# A nanobody against UPF0235 protein C4K48_09130

The starting design is a 114-residue nanobody that rests against a helix and neighboring strands of its target, the UPF0235 protein C4K48_09130 from a Thorarchaeota archaeon.

Target sequence: MEAVDILIDMSEKSIWENERGTFIKVIVRPNSRSKEFVSEMTPEAVHLNLTGPAREGKANTELVKRMAKTLGVTTGTITMVAGHRSREKTLLVTDITREVVIQKLSEAI

Starting nanobody: QVQLQESGGGLVQAGGSLRLSCAASGSISSNHRMGWYRQAPGKQREFVAISISSFLTYAGSVKGRFTISRDNAKNTVYLQMNSLEPEDTAVYYCNVRTNRRDYWGQGTQVTVSA

A model of the two together, with the target as the first chain:
Amino acid sequence: MEAVDILIDMSEKSIWENERGTFIKVIVRPNSRSKEFVSEMTPEAVHLNLTGPAREGKANTELVKRMAKTLGVTTGTITMVAGHRSREKTLLVTDITREVVIQKLSEAI
Amino acid sequence: QVQLQESGGGLVQAGGSLRLSCAASGSISSNHRMGWYRQAPGKQREFVAISISSFLTYAGSVKGRFTISRDNAKNTVYLQMNSLEPEDTAVYYCNVRTNRRDYWGQGTQVTVSA
Repeated sequence: MEAVDILIDMSEKSIWENERGTFIKVIVRPNSRSKEFVSEMTPEAVHLNLTGPAREGKANTELVKRMAKTLGVTTGTITMVAGHRSREKTLLVTDITREVVIQKLSEAI
Repeated sequence: QVQLQESGGGLVQAGGSLRLSCAASGSISSNHRMGWYRQAPGKQREFVAISISSFLTYAGSVKGRFTISRDNAKNTVYLQMNSLEPEDTAVYYCNVRTNRRDYWGQGTQVTVSA
């Protein structure tokens, strides 16, 4: 019927939605020389470059600010629900759908 | 540089189907966005469907009726449009985003008559 869709293997584990909002699993790289925030979207995680130091408070603050700007939301809509002390973090963003998150992140690459 | 060639547009009665294709030249990876946008007369170009990596996303107005698919080996993206409505009438544009630069096709007209 349709051409075979060889792109999709169902691995959309890094971005999912429920009644609380949209969750985004990210892997951050602190102390990056790159000014480009979103470097890659993969089924396992959205990869991000942060310019600030590896210290959890500084990197987390930068992450939330830049994510809010990228998604077109306020920082108050973003909650880090896991990974405060880890490169692998999970963010919850309220008042935005999974579809819009994917669109906005893809526009930032 | 990326060059895009759309095909598959045309005239169809409401309830019908069309399949759009867009072949891209150049170096394109699965991490580069390929997608479809459309522009009706007097309106701004709007998002229809995007494929990037393993993600697919659709505008709310087409979800369930349109299906995007992608053949990375051929650098080609498709849009299967089912259950077409007159409101789907527009010029449909193929888009590829690579290295933070957007490339656009010339567009293909889709006209859905009542």

Numbering runs sequentially along each chain, with no antibody scheme. Every structure and binding outcome here comes from computation, not experiment.

The binder's CDR2 supplies much of the contact: F55 lies among target I15, M41, T42 and I102, while S53 hydrogen-bonds to the backbone of target M41. Binder R33, F47 and T57 line the target helix that carries E99, I102, Q103 and S106. In CDR3, R97 and R100 reach the target's C-terminal backbone. Each variant is compared with the parent sequence, the best design up to that point.

## F55->H/L56->I/R100->I

Binder F55 sits in its largely nonpolar patch, L56 grazes target R98, E99 and I102, and R100 forms a salt bridge with target E36. With all three swapped, computed binding drops sharply. No reliable pose emerges. Losing the phenyl ring or the positive charge could be responsible, but the swaps cannot be separated.

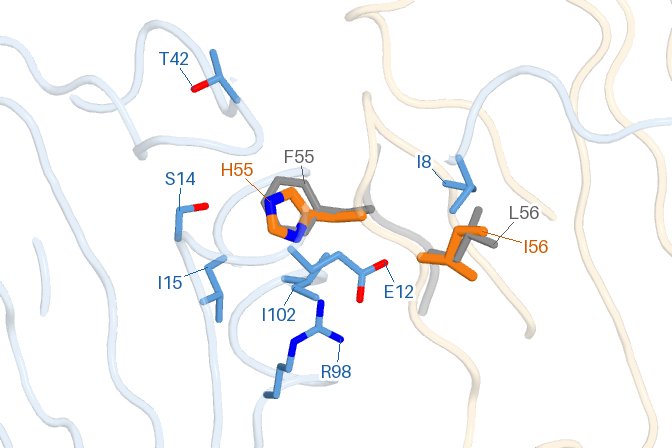
F55->H/L56->I overlaid on the parent's pose near target I15, T42 and I102, with old side chains gray, new ones orange and target residues blue. These views use one predicted model apiece and draw its polar contacts as dashes; some don't hold up in repeat predictions, and the text doesn't count them.

## F55->E/L56->W

The same F55, against target I15 and M41, is swapped along with the lightly engaged L56. The variant is predicted to bind far worse, and its placement is uncertain. Burying a carboxylate among nonpolar groups is probably costly, though the bulky tryptophan may contribute.

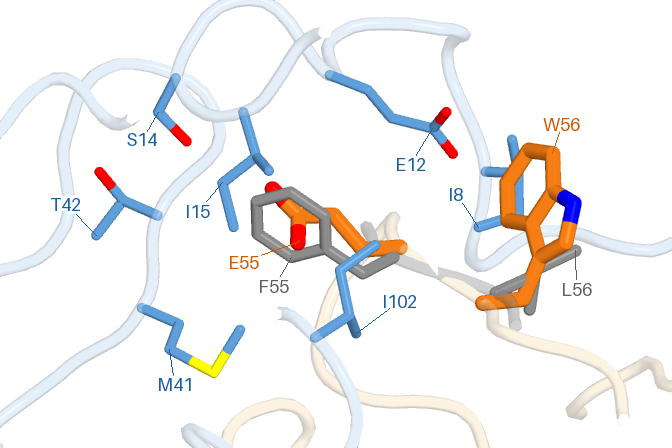
F55->E/L56->W overlaid on the parent's pose near target I15, M41 and I102.

## T57->I

Binder T57 touches target I102 and hydrogen-bonds to both the side chain and backbone of target E99. The swap is predicted to be beneficial, and the variant becomes the parent sequence. I57 gives up those bonds but contacts target E99, I102 and Q103, while binder R33 gains a hydrogen bond to target S106. This stretch of helix appears to favor nonpolar contact over a hydroxyl.

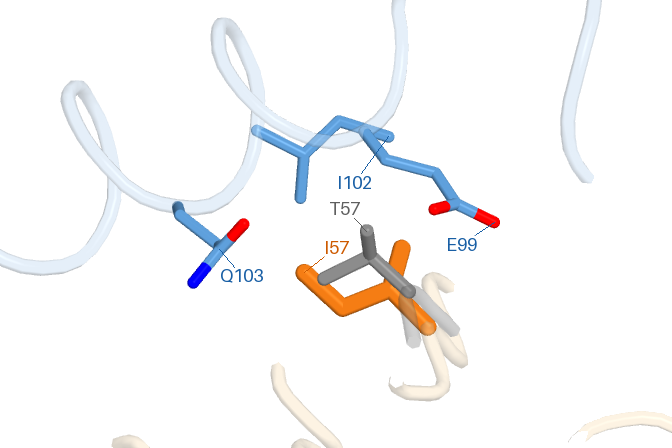
T57->I beside target E99, I102 and Q103.

## S53->Y/S54->V

Binder S53 bonds to the backbone of target M41, and S54 rests against target P43. Together these swaps are expected to hurt badly. The variant has no dependable pose, so it is only a guess that tyrosine crowds a turn lying close to the target strand.

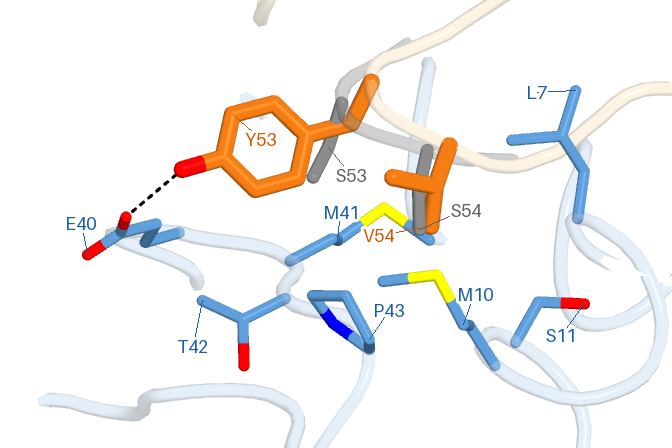
S53->Y/S54->V near target M41, T42 and P43.

## N31->Y/R100->Y

In the parent, N31 contacts target E40 and bonds to the M41 backbone. Binder R100 pairs with target E36, touches I109 and bonds to the A108 backbone. Computed binding falls steeply with the two tyrosines, and the complex cannot be modelled with confidence. Tyrosine cannot replace a salt bridge, although either swap could be at fault.

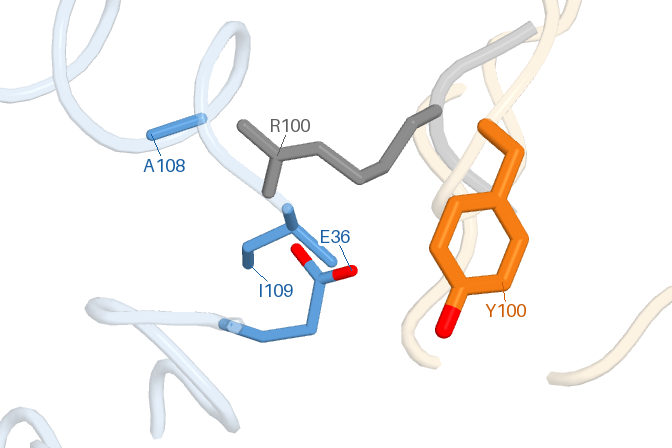
R100->Y overlaid on the parent's pose near target E36, A108 and I109.

## R33->V/I57->D

Binder R33 hydrogen-bonds to target S106, and I57 lies against target E99, I102 and Q103. This pair is predicted to be strongly deleterious. No trustworthy pose remains. Valine cannot make the hydrogen bond, and aspartate would put a negative charge beside target E99, so both are plausible causes.

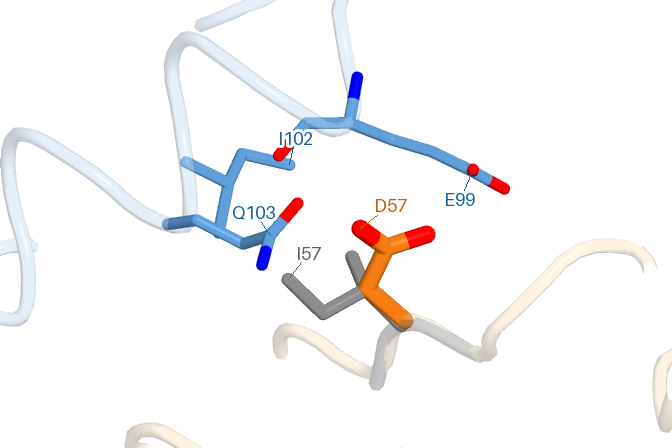
I57->D overlaid on the parent's pose near target E99, I102 and Q103.

## S53->A/S54->V

These swaps replace the binder serines that bond to target M41 and touch target P43. The variant is predicted to bind worse. V54 still meets P43, but A53 only brushes M41, having no hydroxyl to offer. Farther away, binder R97 loses its bond to the target I109 backbone, and R100 gains a backbone bond there while losing its salt bridge to target E36. The net loss of polar contacts may explain the decline.

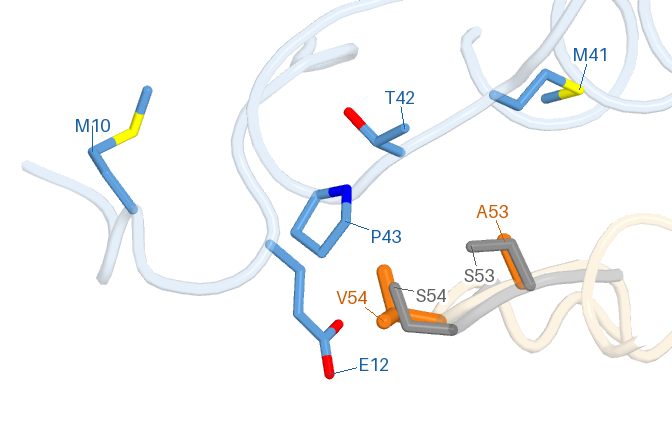
S53->A/S54->V near target M41, T42 and P43.

## L56->V

Binder L56 has no consistent contact with the target in this parent. Shortening it is predicted to be neutral, and the swap is not kept. V56 is equally unengaged, so in this pose there seems to be little to gain or lose.

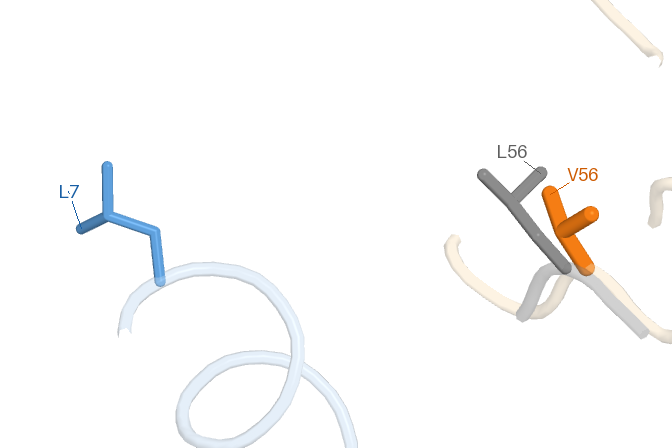
L56->V near target L7.

## R100->P

Here the binder arginine that contacts target E36, A108 and I109 is swapped alone. Computed binding goes down, and the pose becomes uncertain. Proline removes the charge and hydrogen-bond donors while also constraining the loop, and any of these changes could matter.

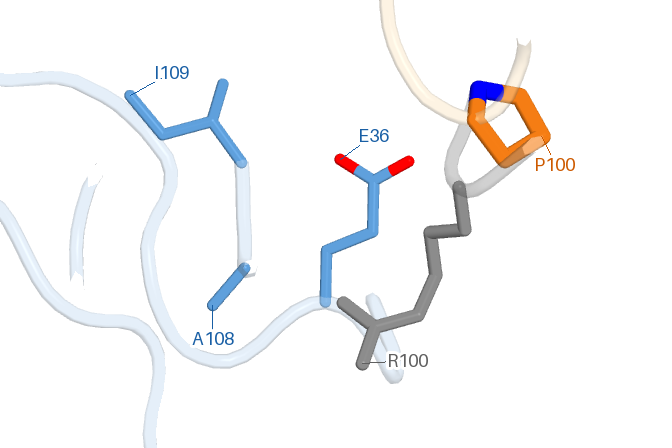
R100->P near target E36, A108 and I109.

## R33->D

Binder R33 both touches target S106 and hydrogen-bonds to it. Aspartate is expected to hurt greatly, and no convincing pose is found. This single swap shows that the position matters in the model. A short acid probably cannot reach as arginine does, and may be repelled by target E107.

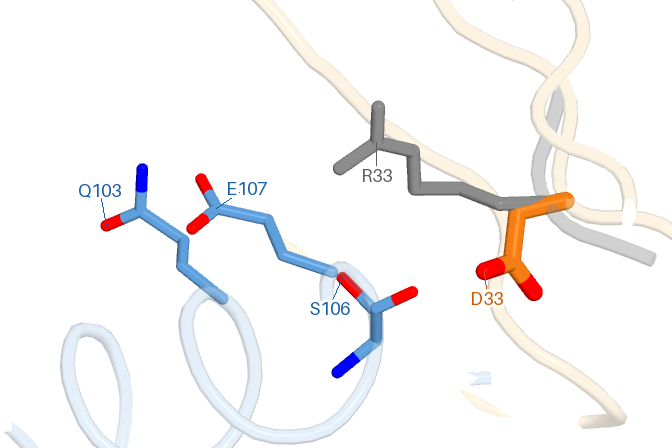
R33->D overlaid on the parent's pose near target Q103, S106 and E107.

## L56->V/I57->A/Y58->H

In the parent, L56 is unengaged, I57 contacts target E99, I102 and Q103, and Y58 just grazes target E99. The triple variant is predicted to bind far better and becomes the parent sequence.

The nanobody shifts. H58 now rests against target D9 and hydrogen-bonds to it through both backbone and side chain. V56 meets target L7 and D9, and A57 keeps contact with target I102. In the binder's framework, Y37 gains a bond to target Q103 and F47 reaches target E99. The costs include the bond from binder S53 to target M41 and the salt bridge from binder K63 to target E99.

The smaller side chains may let CDR2 settle against the target's N-terminal loop. Since L56->V alone was neutral, any benefit from it seems to depend on its neighbors.

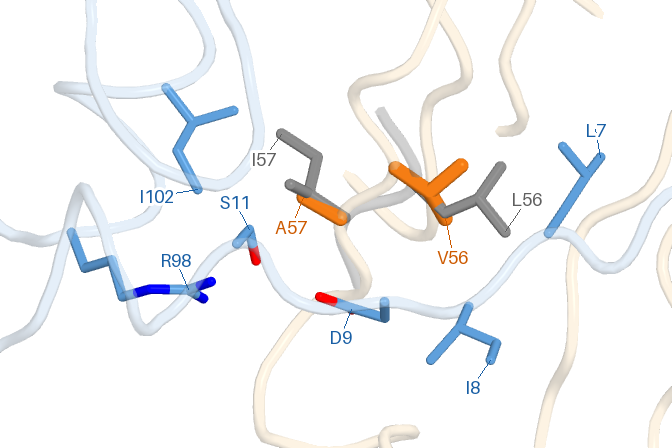
L56->V and I57->A near target L7, D9 and I102, with the old binder laid onto the new pose.

## S54->T/R100->K

Binder S54 now skims target M41, T42 and P43, while R100 holds target E36 and the A108 backbone. Computed binding goes up, and both swaps are carried forward. T54 and K100 make the same contacts as their predecessors, so the contacts do not explain the gain. Lysine does show that another positive side chain can keep the salt bridge.

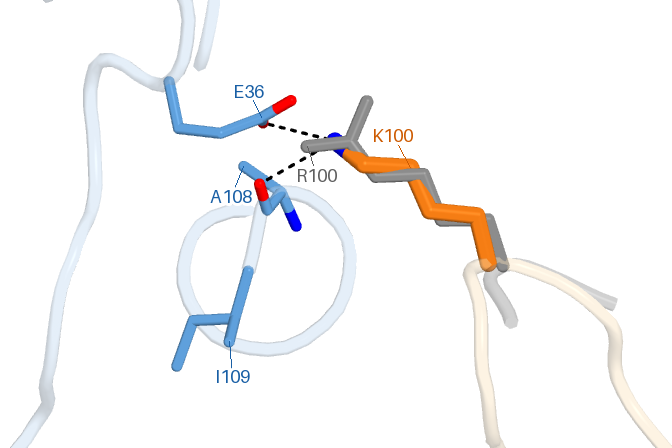
R100->K beside target E36, A108 and I109.

## H58->Y

Binder H58 lies against target D9 and hydrogen-bonds to it. Restoring tyrosine is predicted to be strongly deleterious. Y58 still touches D9 but makes neither the backbone nor the side-chain bond, and binder D71 loses contact with target V4. This isolates histidine as important in the shifted pose, probably because its compact ring places a donor at the right distance from the aspartate.

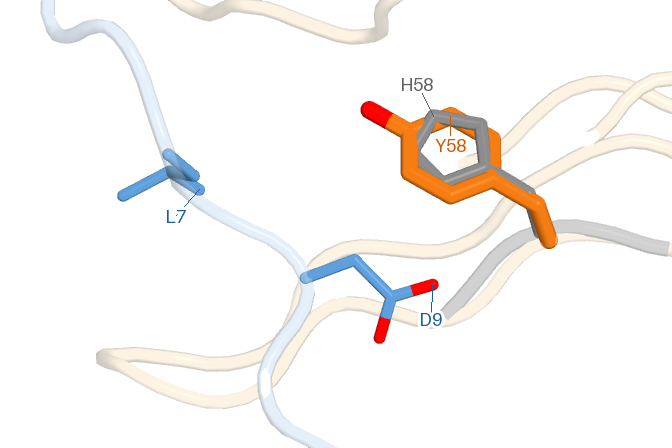
H58->Y beside target L7 and D9.

## S51->A/S53->N/F55->L

Binder S51 makes no lasting contact, S53 brushes target E40, and F55 spans target S11, I15, M41, T42 and I102. The variant is predicted to bind much worse. In an altered pose, binder N53 and N31 both bond to the target M41 backbone, but L55 touches only M41, and binder Y37 loses target Q103. The new hydrogen bonds apparently cannot make up for a poorly filled patch, though no swap is isolated.

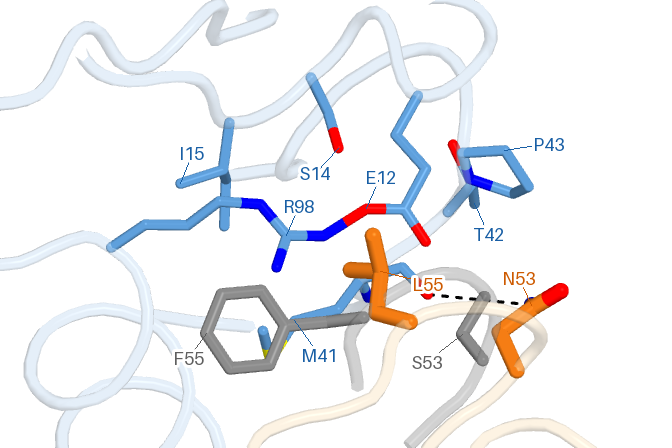
F55->L and S53->N near target I15, M41, T42 and P43, with the old binder laid onto the new pose.

## I50->H/S51->M/T54->F

Binder I50 touches target I102, S51 is unengaged, and T54 skims target M41, T42 and P43. With these larger residues, computed binding goes down a long way. The nanobody moves: F54 finds target L7, M10, S11 and P43, H50 lies against target Q103 and S106, and M51 contacts nothing steadily. Binder Y37 loses target Q103, and R33 bonds to the backbone of target S106 instead of its side chain. The added bulk may push the binder out of register with the helix.

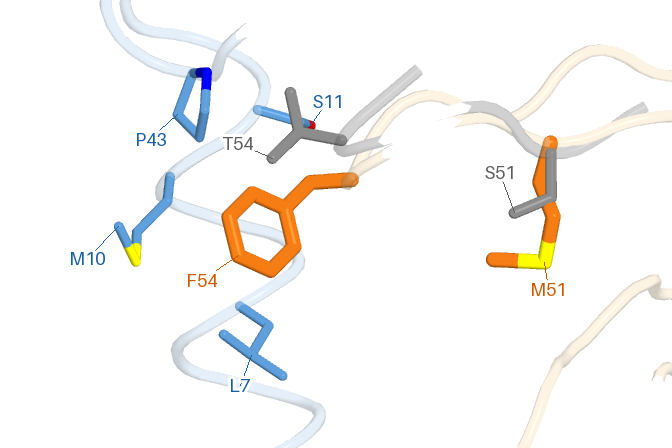
T54->F and S51->M near target L7, M10, S11 and P43, with the old binder laid onto the new pose.

## R33->V/V56->I/A57->S

Binder R33 bonds to target S106, V56 contacts target L7 and D9, and A57 touches target I102. Swapping all three is expected to hurt substantially. The pose changes, leaving V33 and I56 with only glancing contacts, while S57 bonds to target R98. Binder H58 loses its side-chain bond to target D9, Y37 its bond to target Q103, and I50 its contact with target I102. The blame cannot be divided, but the result fits a need for arginine at 33 and nonpolar character at 57.

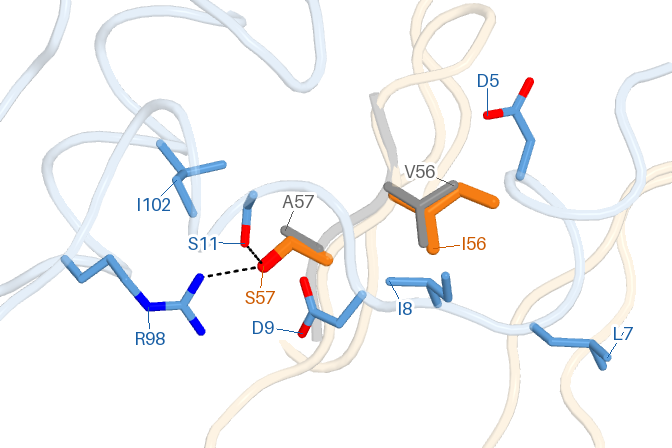
V56->I and A57->S near target L7, D9, R98 and I102, with the old binder laid onto the new pose.

## The resulting design

The best design carries S54->T/L56->V/T57->A/Y58->H/R100->K relative to the start. It is predicted to bind far better than the starting nanobody, with a confidently modelled interface.

Final sequence: QVQLQESGGGLVQAGGSLRLSCAASGSISSNHRMGWYRQAPGKQREFVAISISTFVAHAGSVKGRFTISRDNAKNTVYLQMNSLEPEDTAVYYCNVRTNKRDYWGQGTQVTVSA

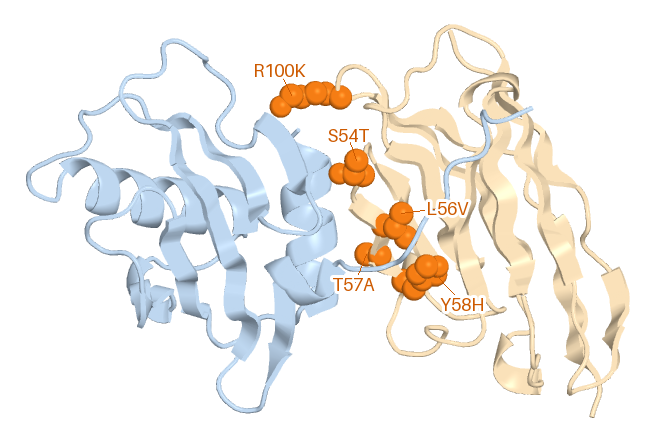
The final complex, with the target pale blue, the binder pale orange and side chains that differ from the start as orange spheres.

## What this target wants

The predictions favor a CDR2 that bridges the target's N-terminal loop, strands and long helix. Phenylalanine at binder position 55 covers target I15, M41, T42 and I102, and every variant replacing it fares poorly, although always alongside other swaps. Histidine at 58 engages target D9. Between them, compact nonpolar V56 and A57 meet target L7 and I102.

Around this core, the predictions favor arginine at 33 for target S106 and a positive side chain at 100 for target E36, with lysine in the best design. Binder R97 holds the target E107 backbone. The framework also takes part, with Y37 and F47 against target Q103, K63 paired with target E12, and R70, D71 and N72 along target V4 and D5.

The changes to avoid are an acid at 33, proline at 100 and, in the final pose, tyrosine at 58. Combined swaps also argue against bulky residues at 53 and 54 and polar ones at 55 and 57. Added local contacts tend not to improve predicted binding when they come at the cost of the binder's hold on target D9 or Q103.